Antibody Fv substitutions against a HigB family toxin

The site on this type II toxin-antitoxin system HigB family toxin from Duganella posed a problem of mixed chemistry. Its largely helical surface set leucine and phenylalanine side chains among charged and polar ones, so a binder had to cover nonpolar patches without stranding the groups beside them.

Target sequence: MRLVSLKVLKDFCSRRPDASGSVRQWAQRIDSITPGNFSELRSFFGSVDHISPFTVFNLGGNKFRLIATVHYASGAVFIRWMLTHAEYDKWTRRYLQGKIKK

Starting Fv: VH: EVQLVQSGAEVKKPGASVKVSCKASGYTFTSSLMYWVRQAPGQGLEWIGEIYPILGLDNFNEKFKSRATLTVDTSTSTAYLELSSLRSEDTAVYYCARKGPFGYWGQGTLVTVSS VL: DIQMTQSPSSLSASVGDRVTITCKASQNVLRFLAWFQQKPGKAPKGLIYSASYLASGVPSRFSGSGSGTDFTLTISSLQPEDFATYYCQQNYNNHITFGQGTKVEIK

Structure prediction before any mutation:
């Protein structure tokens, strides 16, 4: 699938260099697949969640969360956030409060 | 159309270094992983390493890690493999390849290492 | 490293034959397996990615199946232009490895 907004990942790796290996692995896996739906996407990733309209990937053995909108028809992945586990906890609370722009 | 165009054939002596270039066109160079593979005469394919251009992240086959360097020049959309301390067993065709569902490869660069 | 073992190492078949090539991984690679075709003097060409997805422009007589450790490339009706060497490749653990290749010769 085509990756959009890779700058989000580049910026995160600058502040968290320990994420670099996990980010590279994720990016190459996404780049190499063309899933038609979420169920098929899950067959390539051991831990991935759907929190409408977002898809949430676990990276680095649950150290990090990558949040994207996946457009299956066009084959594009729009990277929205790259977060530590603690930042994701805050993001989840804001999501439940309706404070996340969709 | 995606194209990967590699530099021309090289003849080197043992102990020298070689730098092979791979110029990409027809896609966003920084959006895909680039990897390098070699094929000795009559042999199979051997992965050397890879680089993700926008992230600057590389990874190597341990066999080559001490002798191989991968770099990119984003202004010219060109990737480079440098292999040092050459030996006769490094004689091979060296390929660059774009990671992705279509598996695009360069035309190959023959490197011959002989006395 | 994940070792990839292909079978057979070579085969001869007639035009129209069904050909199967297997690839075994030394550990689970999920579906991160691709198949490549290489003709003499040419760079490899992608055929199958993600174990079973046909690459663009590849004839429908090529198909891939399997997951985990056991994978198969099938050519349903061999054509003269299919004379080539076929390689499987895994990229599960960021250390790309290839099978040793299977040479297909047309009788």
């Amino acid at each position: 699938m085509r990756l959009v907004s890779l700058k989000v990942l580049k910026d995160f790796c600058s502040r968290r260099p320990d994420a670099s290996g996990s980010v590279r692995q994720w990016a190459q896996r996404i780049d190499s697949i063309t899933p038609g739906n979420f169920s098929e996407l899950r067959s390539f990733f051991g831990s991935v969640d759907h929190i409408s309209p977002f898809t949430v990937f676990n990276l680095g053995g649950n150290k990090f969360r990558l949040i994207a909108t996946v457009h299956y028809a066009s084959g594009a992945v729009f990277i929205r956030w790259m977060l530590t586990h603690a930042e994701y906890d805050k993001w989840t609370r804001r999501y439940l409060q309706g404070k996340i722009k969709k | 159309e995606v194209q990967l165009v590699q530099s021309g054939a090289e003849v080197k002596k043992p102990g020298a270094s070689v730098k092979v270039s791979c110029k990409a066109s027809g896609y966003t160079f920084t959006s895909s992983l680039m990897y390098w593979v070699r094929q000795a005469p009559g042999q199979g394919l051997e992965w050397i390493g890879e680089i993700y251009p926008i992230l600057g992240l590389d990874n190597f086959n341990e066999k080559f890690k001490s002798r191989a360097t991968l770099t990119v020049d984003t202004s010219t959309s060109t990737a480079y493999l440098e292999l040092s301390s050459l030996r006769s067993e490094d004689t091979a065709v060296y390929y660059c390849a774009r990671k992705g569902p279509f598996g695009y490869w360069g035309q190959g660069t023959l490197v011959t290492v002989s006395s | 490293d994940i070792q990839m073992t292909q079978s057979p190492s070579s085969l001869s078949a007639s035009v129209g034959d069904r050909v199967t090539i297997t690839c075994k991984a030394s550990q689970n690679v999920l579906r991160f397996l691709a198949w490549f075709q290489q003709k003499p003097g040419k760079a490899p060409k992608g055929l199958i990615y993600s174990a079973s997805y046909l690459a663009s422009g590849v004839p429908s007589r090529f198909s891939g199946s399997g997951s985990g450790t056991d994978f198969t490339l099938t050519i349903s009706s061999l054509q003269p232009e299919d004379f080539a060497t076929y390689y499987c490749q895994q990229n599960y653990n960021n250390h790309i490895t290839f099978g040793q290749g299977t040479k297909v010769e047309i009788k």

All structures were predicted, and each effect reported here rests on a computed rating of the modelled interface, with nothing measured. Each trial was built on and compared with the reference, the best design up to that point. Binder residues carry VH or VL, and all others belong to the target. Numbering is sequential along each chain and follows no antibody scheme.

Trial 1. VH Leu33Glu/VL Tyr53Leu underperformed the starting design in silico by a wide margin. VH Leu33, in CDR-H1, had rested against Gln28, while VL Tyr53, in CDR-L2, had hydrogen-bonded to Glu40. The variant could not be placed reliably on the target. Burying a carboxylate and depriving Glu40 of a donor were both plausible costs.

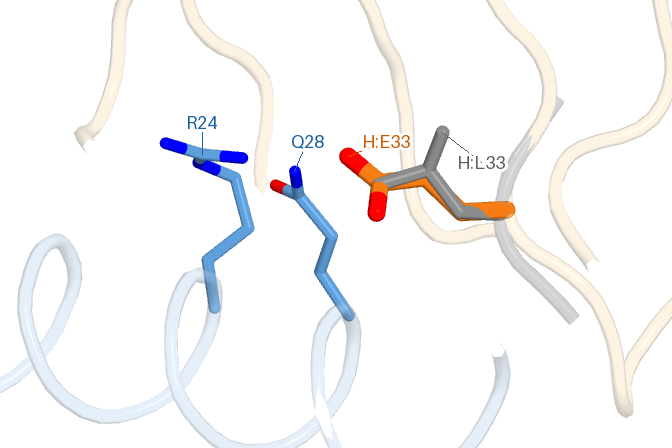
VH Leu33Glu is shown near Arg24 and Gln28, with the old side chain gray, the new one orange and target residues blue. Here and below, any dashes link polar atoms that lie close in one sampled model; the text follows the consensus of the predictions, so the two can differ.

Trial 2. VH Leu33Val/VL Arg31Asn was computed to be strongly unfavorable. VL Arg31, in CDR-L1, had hydrogen-bonded to Ser43 and lain against Phe44. Both substitutions shortened a contacting side chain, perhaps leaving Gln28 and Phe44 out of reach, but no dependable complex emerged to confirm this.

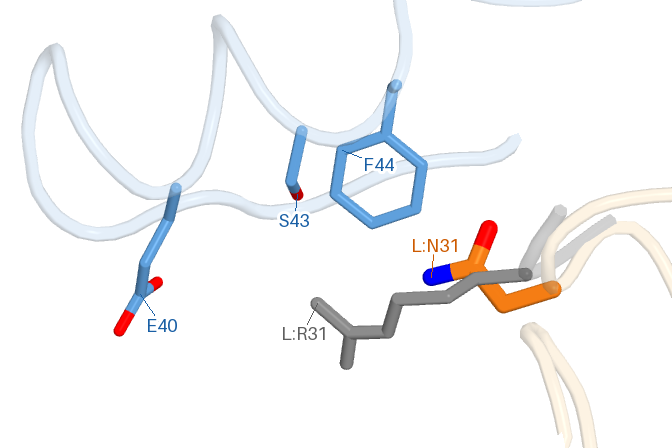
VL Arg31Asn is shown with Glu40, Ser43 and Phe44.

Trial 3. VH Leu57Phe/VH Gly100Leu was far inferior by the score. VH Leu57, in CDR-H2, had fitted against Ser20 and Arg24, and VH Gly100, in CDR-H3, had grazed Asp31 and Ser32. The binding mode became uncertain. Added bulk may have crowded this helix, or replacing glycine may have strained the loop.

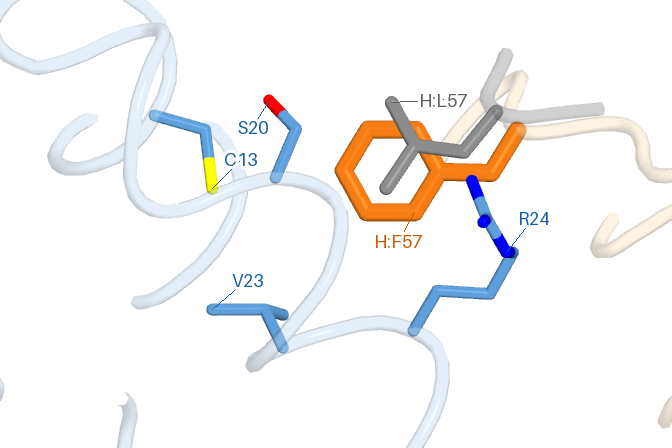
VH Leu57Phe is shown with Cys13, Ser20, Val23 and Arg24.

Trial 4. VH Leu33Ile/VH Ile54Ala was level with the reference by the score. VH Ile33 touched Gln28 as the leucine had, and VH Ala54, in CDR-H2, still reached Leu6 despite its smaller size. With both contacts preserved and no advantage gained, the starting design remained the reference.

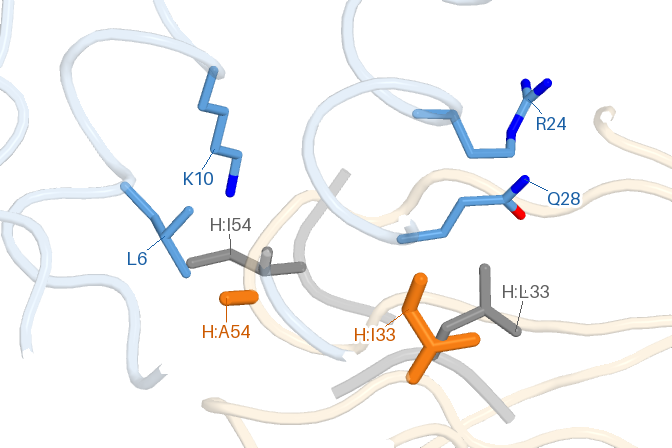
VH Leu33Ile/VH Ile54Ala is shown with Leu6, Lys10, Arg24 and Gln28.

Trial 5. VH Leu33Phe/VL Leu30Arg greatly outperformed the reference in silico. Where VH Leu33 had met only Gln28, the aromatic ring spanned Arg24, Ala27, Gln28 and Asp31, a stretch of helix face suited to a broad, flat side chain. In CDR-L1, VL Leu30 had merely brushed Phe44, whereas VL Arg30 lay against it and donated a hydrogen bond to its backbone. Elsewhere, VL Phe32 reached Ile33, VL Asn91 bonded to Ser32 and VL Asn94 to Arg24, while VL Ser50 lost its bond to the Ser32 backbone. Either substitution could have contributed, and both entered the new reference.

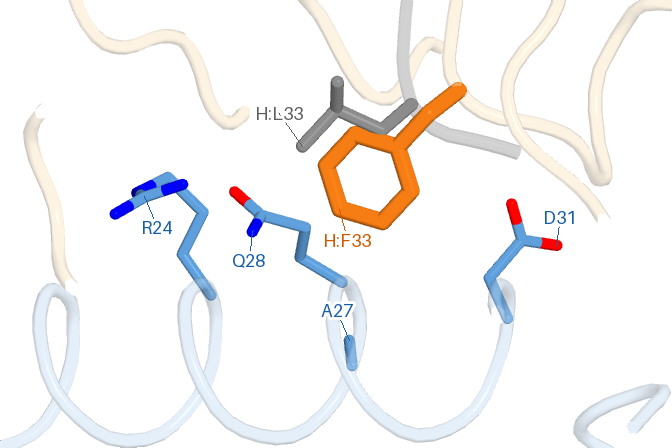
VH Leu33Phe is shown with Arg24, Ala27, Gln28 and Asp31.

Trial 6. VH Phe33Ile/VH Ile54Ala was computed to be unfavorable. Coverage of the helix shrank back to Gln28, VH Ala54 only skimmed Leu6 and Lys10, and hydrogen bonds from VL Asn91 to Ser32 and VL Asn94 to Gln25 disappeared. The same two residues had been neutral in trial 4, which suggested that the cost here came from giving up the ring.

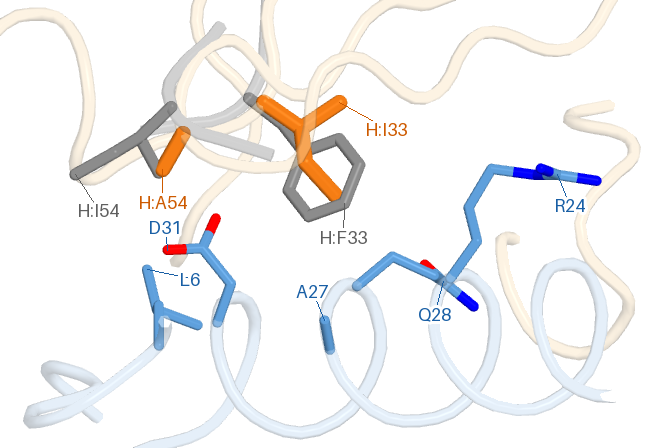
VH Phe33Ile/VH Ile54Ala is shown with Leu6, Arg24, Ala27, Gln28 and Asp31.

Trial 7. VH Ile54Thr/VL Tyr92Gln underperformed severely in silico. VH Ile54 had contacted Leu6, and VL Tyr92, in CDR-L3, had lain along Arg29 while bonding to it through its own backbone. The model found no convincing placement. Glutamine could in principle keep a backbone bond, so loss of the ring beside arginine, or a hydroxyl introduced next to Leu6, seemed a likelier cause.

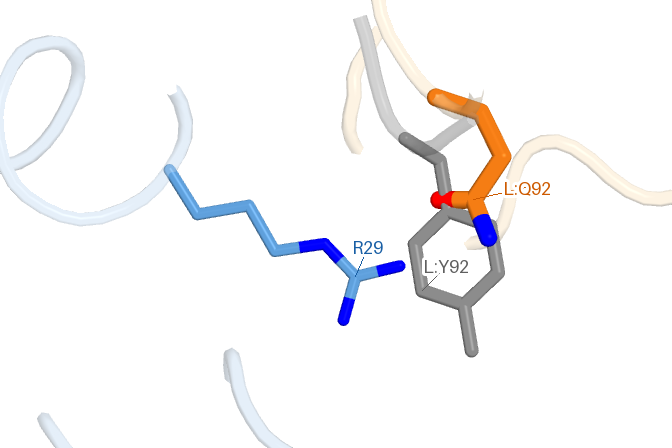
VL Tyr92Gln is shown with Arg29.

Trial 8. By the score, VL Phe32Leu/VL Asn91Tyr was inferior to the reference. VL Leu32, in CDR-L1, kept Arg29 and Phe44 but fell short of Ile33. In CDR-L3, VL Tyr91 simply leaned on Ser32, whereas the asparagine had hydrogen-bonded to it and, through its backbone, to Gln28. VL Tyr92 gained a backbone bond to Gln25, but VL Asn94 lost its bond there, and CDR-H3 lost contact with Gln28 and Thr34. The larger side chain apparently made a poor replacement for a compact amide.

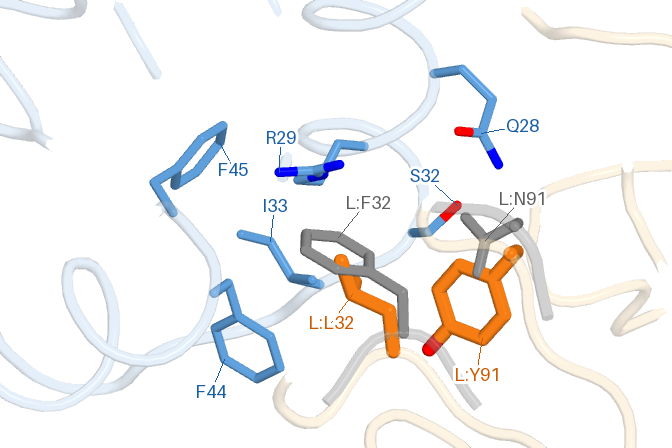
VL Phe32Leu/VL Asn91Tyr is shown with Gln28, Arg29, Ser32, Ile33, Phe44 and Phe45.

Trial 9. VL Arg30Lys/VL Tyr49Phe was computed to be highly unfavorable. VL Lys30 kept the charge but lost the bond to the Phe44 backbone, hovering at the edge of Ser43 to Gly46. The framework residue VL Tyr49 had bonded to Thr34, and without the hydroxyl it had no lasting target contact. The bonds from VL Asn91 to Ser32 and VL Asn94 to Gln25 also went. Two conservative substitutions had each removed a specific hydrogen bond, which probably explained the drop.

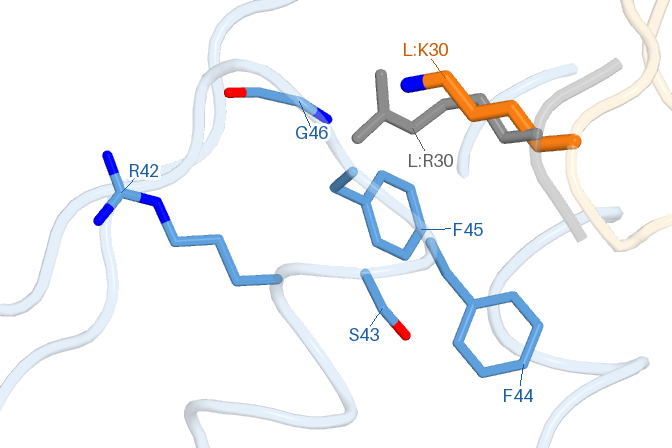
VL Arg30Lys is shown with Arg42, Ser43, Phe44, Phe45 and Gly46.

Trial 10. VH Leu55Phe/VL Arg31Tyr ranked as greatly inferior by the score. VH Leu55, in CDR-H2, had sat against Leu6 and Lys10, and VL Arg31 against Ser43 and Phe44. Rigid rings may have fitted less readily than these flexible chains, although the predicted complex was too uncertain to locate any clash.

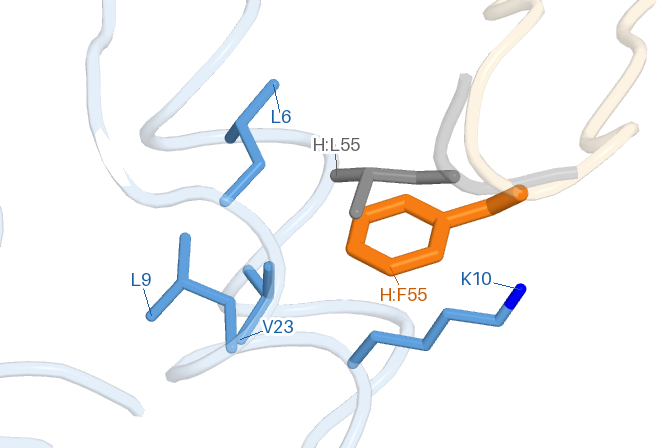
VH Leu55Phe is shown with Leu6, Leu9, Lys10 and Val23.

Trial 11. VL Arg31Leu/VL Tyr53Lys outperformed the reference in silico. VL Leu31 gave up the hydrogen bond to Ser43 but stayed in contact with both Ser43 and Phe44, offering a nonpolar surface to the phenyl ring. VL Lys53 replaced the tyrosine's neutral bond to Glu40 with a salt bridge, and also bonded to the side chain and backbone of Thr34. Positive charge had thus moved to a position with an acidic partner, a plausible source of the gain. Although VL Asn94 lost its bond to Gln25, the pair was carried forward.

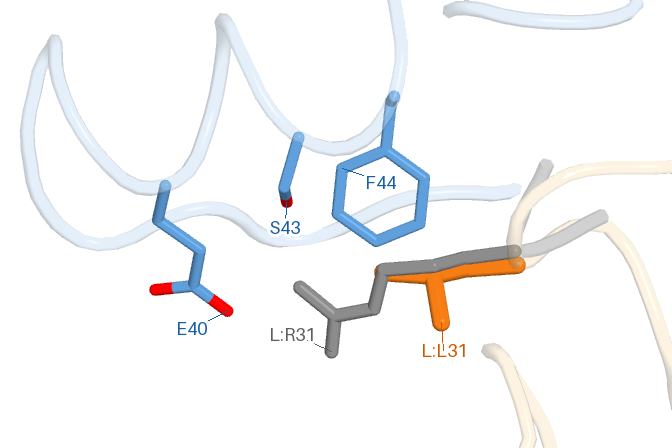
VL Arg31Leu is shown with Glu40, Ser43 and Phe44.

Trial 12. VH Phe33Met/VH Tyr52Val proved inferior by the score. VH Met33 retained Ala27, Gln28 and Asp31 but not Arg24. VH Tyr52, in CDR-H2, had covered Leu3, Leu6 and Ala27, whereas valine came only into marginal contact with the target. VL Arg30 also stopped resting on Phe44. New contacts with Leu9, Ser20 and Gln25 seemingly did not repay the removal of two aromatic surfaces.

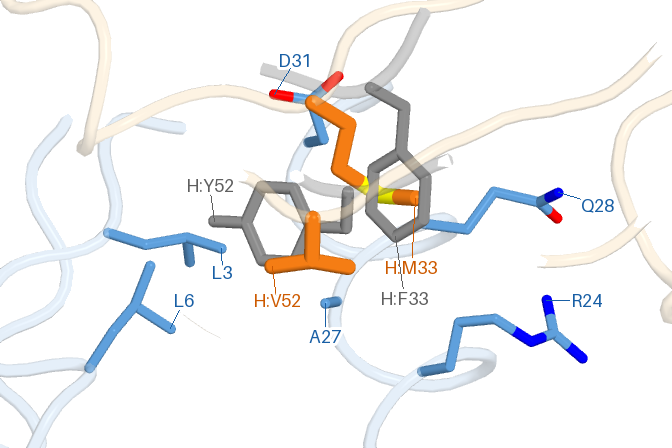
VH Phe33Met/VH Tyr52Val is shown with Leu3, Leu6, Arg24, Ala27, Gln28 and Asp31.

Trial 13. VL Leu31Phe/VL Tyr92Leu underperformed heavily in silico. It put a ring where leucine had met Ser43 and Phe44, and removed the ring beside Arg29. No trustworthy arrangement was predicted. The result echoed trials 7 and 10 without separating the two positions.

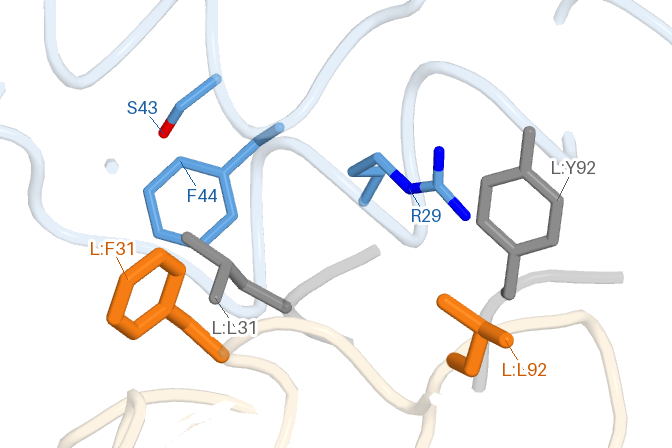
VL Leu31Phe/VL Tyr92Leu is shown with Arg29, Ser43 and Phe44.

Trial 14. The computed effect of VL Leu31Trp/VL Tyr49Leu was very unfavorable. The Fv again lacked a well-defined placement. Leucine could not reproduce the bond from VL Tyr49 to Thr34, and an indole may have been too large beside Ser43 and Phe44. Tyrosine, phenylalanine and tryptophan at VL 31 had now all accompanied large losses, though always with a second substitution.

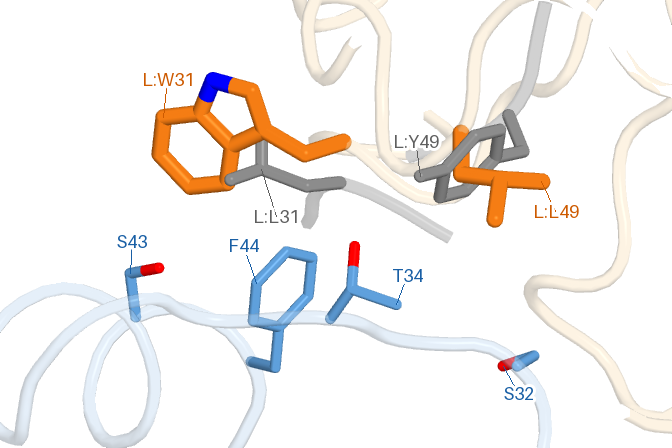
VL Leu31Trp/VL Tyr49Leu is shown with Ser32, Thr34, Ser43 and Phe44.

Trial 15. VH Leu55Phe/VL Arg30Leu was inferior by the score, and by a large amount. VH Phe55 was accommodated here, adding Leu9 to its contacts with Leu6 and Lys10. In the reference, however, VL Arg30 had bonded to the backbone of Arg42, Ser43 and Phe44, and leucine made only glancing contact. VH Lys99 gained a bond to Gln28, while VL Asn91 lost its bond to Ser32. Together with trial 9, this suggested that the carbonyls at the end of this helix suited the multiple donors of a guanidinium group.

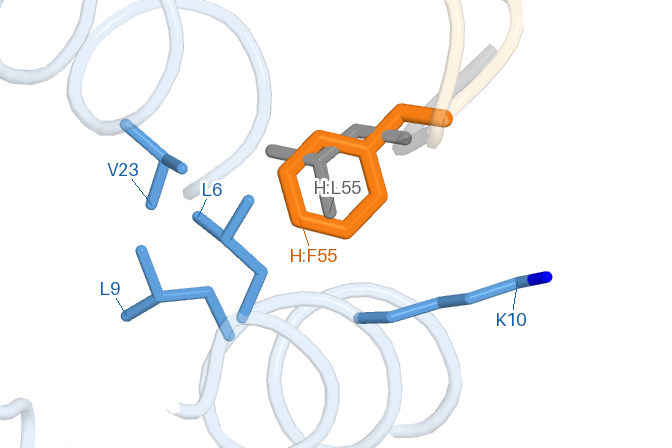
VH Leu55Phe is shown with Leu6, Leu9, Lys10 and Val23.

Trial 16. VL Phe32Leu/VL Asn91Gly underperformed in silico. VL Leu32 again missed Ile33, and VL Gly91 made neither of the asparagine's bonds to Gln28 and Ser32. VL Arg30 lost its bonds to the Ser43 and Phe44 backbone, and VH Leu55 left Leu6, though VH Leu57 gained Ser20. Because this trial and trial 8 shared VL Leu32, the cost of replacing VL Asn91 could not be isolated.

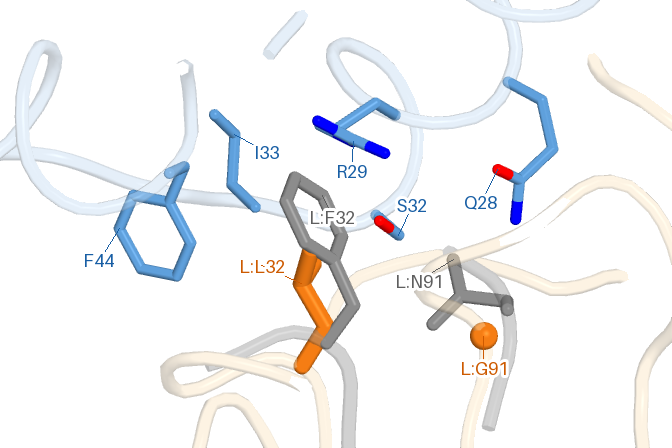
VL Phe32Leu/VL Asn91Gly is shown with Gln28, Arg29, Ser32, Ile33 and Phe44.

Trial 17. VL Asn93Gly/VL Asn94Asp was computed to be favorable. In CDR-L3, VL Asn93 had been only loosely associated with Gln25 and Arg29, so glycine sacrificed little. VL Asp94 turned a hydrogen bond with Arg24 into a salt bridge, joining the one from VH Glu50. VH Tyr35 gained contact with Gln28 and VH Leu55 with Leu9, and VL Asn91 now bonded to Gln28 through its side chain instead of its backbone. Charge pairing was the likely benefit, though glycine may also have relaxed the loop. Both substitutions were kept.

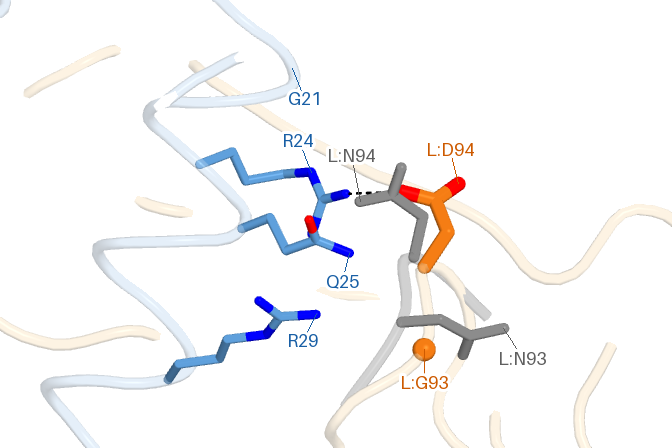
VL Asn93Gly/VL Asn94Asp is shown with Gly21, Arg24, Gln25 and Arg29.

The trial 17 design was the best overall, far superior to the start by the score and with a confidently predicted interface. It carried VH Leu33Phe and VL Leu30Arg/Arg31Leu/Tyr53Lys/Asn93Gly/Asn94Asp.

Final Fv: VH: EVQLVQSGAEVKKPGASVKVSCKASGYTFTSSFMYWVRQAPGQGLEWIGEIYPILGLDNFNEKFKSRATLTVDTSTSTAYLELSSLRSEDTAVYYCARKGPFGYWGQGTLVTVSS VL: DIQMTQSPSSLSASVGDRVTITCKASQNVRLFLAWFQQKPGKAPKGLIYSASKLASGVPSRFSGSGSGTDFTLTISSLQPEDFATYYCQQNYGDHITFGQGTKVEIK

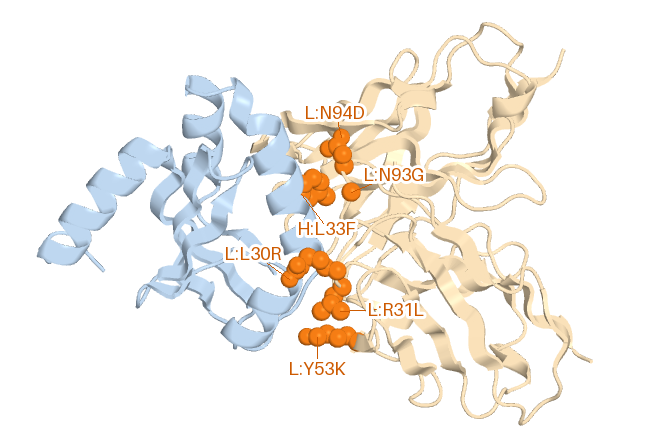
The final complex is shown with the target pale blue, the binder pale orange and the side chains that differ from the start as orange spheres.

For this target, the predictions favored aromatic cover along the helix from Arg24 to Asp31, supplied by VH Phe33, VH Tyr52, VL Phe32 and VL Tyr92. They favored carboxylates at VH 50 and VL 94 for Arg24, lysine at VL 53 for Glu40 and Thr34, and arginine at VL 30 for the Arg42 to Phe44 backbone. The preferred designs also kept the VL Tyr49 hydroxyl at Thr34 and the VL Asn91 amide at Gln28 and Ser32, with aliphatic residues at VH 54, 55 and 57 and leucine at VL 31 beside Phe44. As far as paired substitutions could show, the changes to avoid were shrinking those aromatics, removing those hydrogen-bonding groups, placing a ring at VL 31, and adding bulk at VH 57 and 100.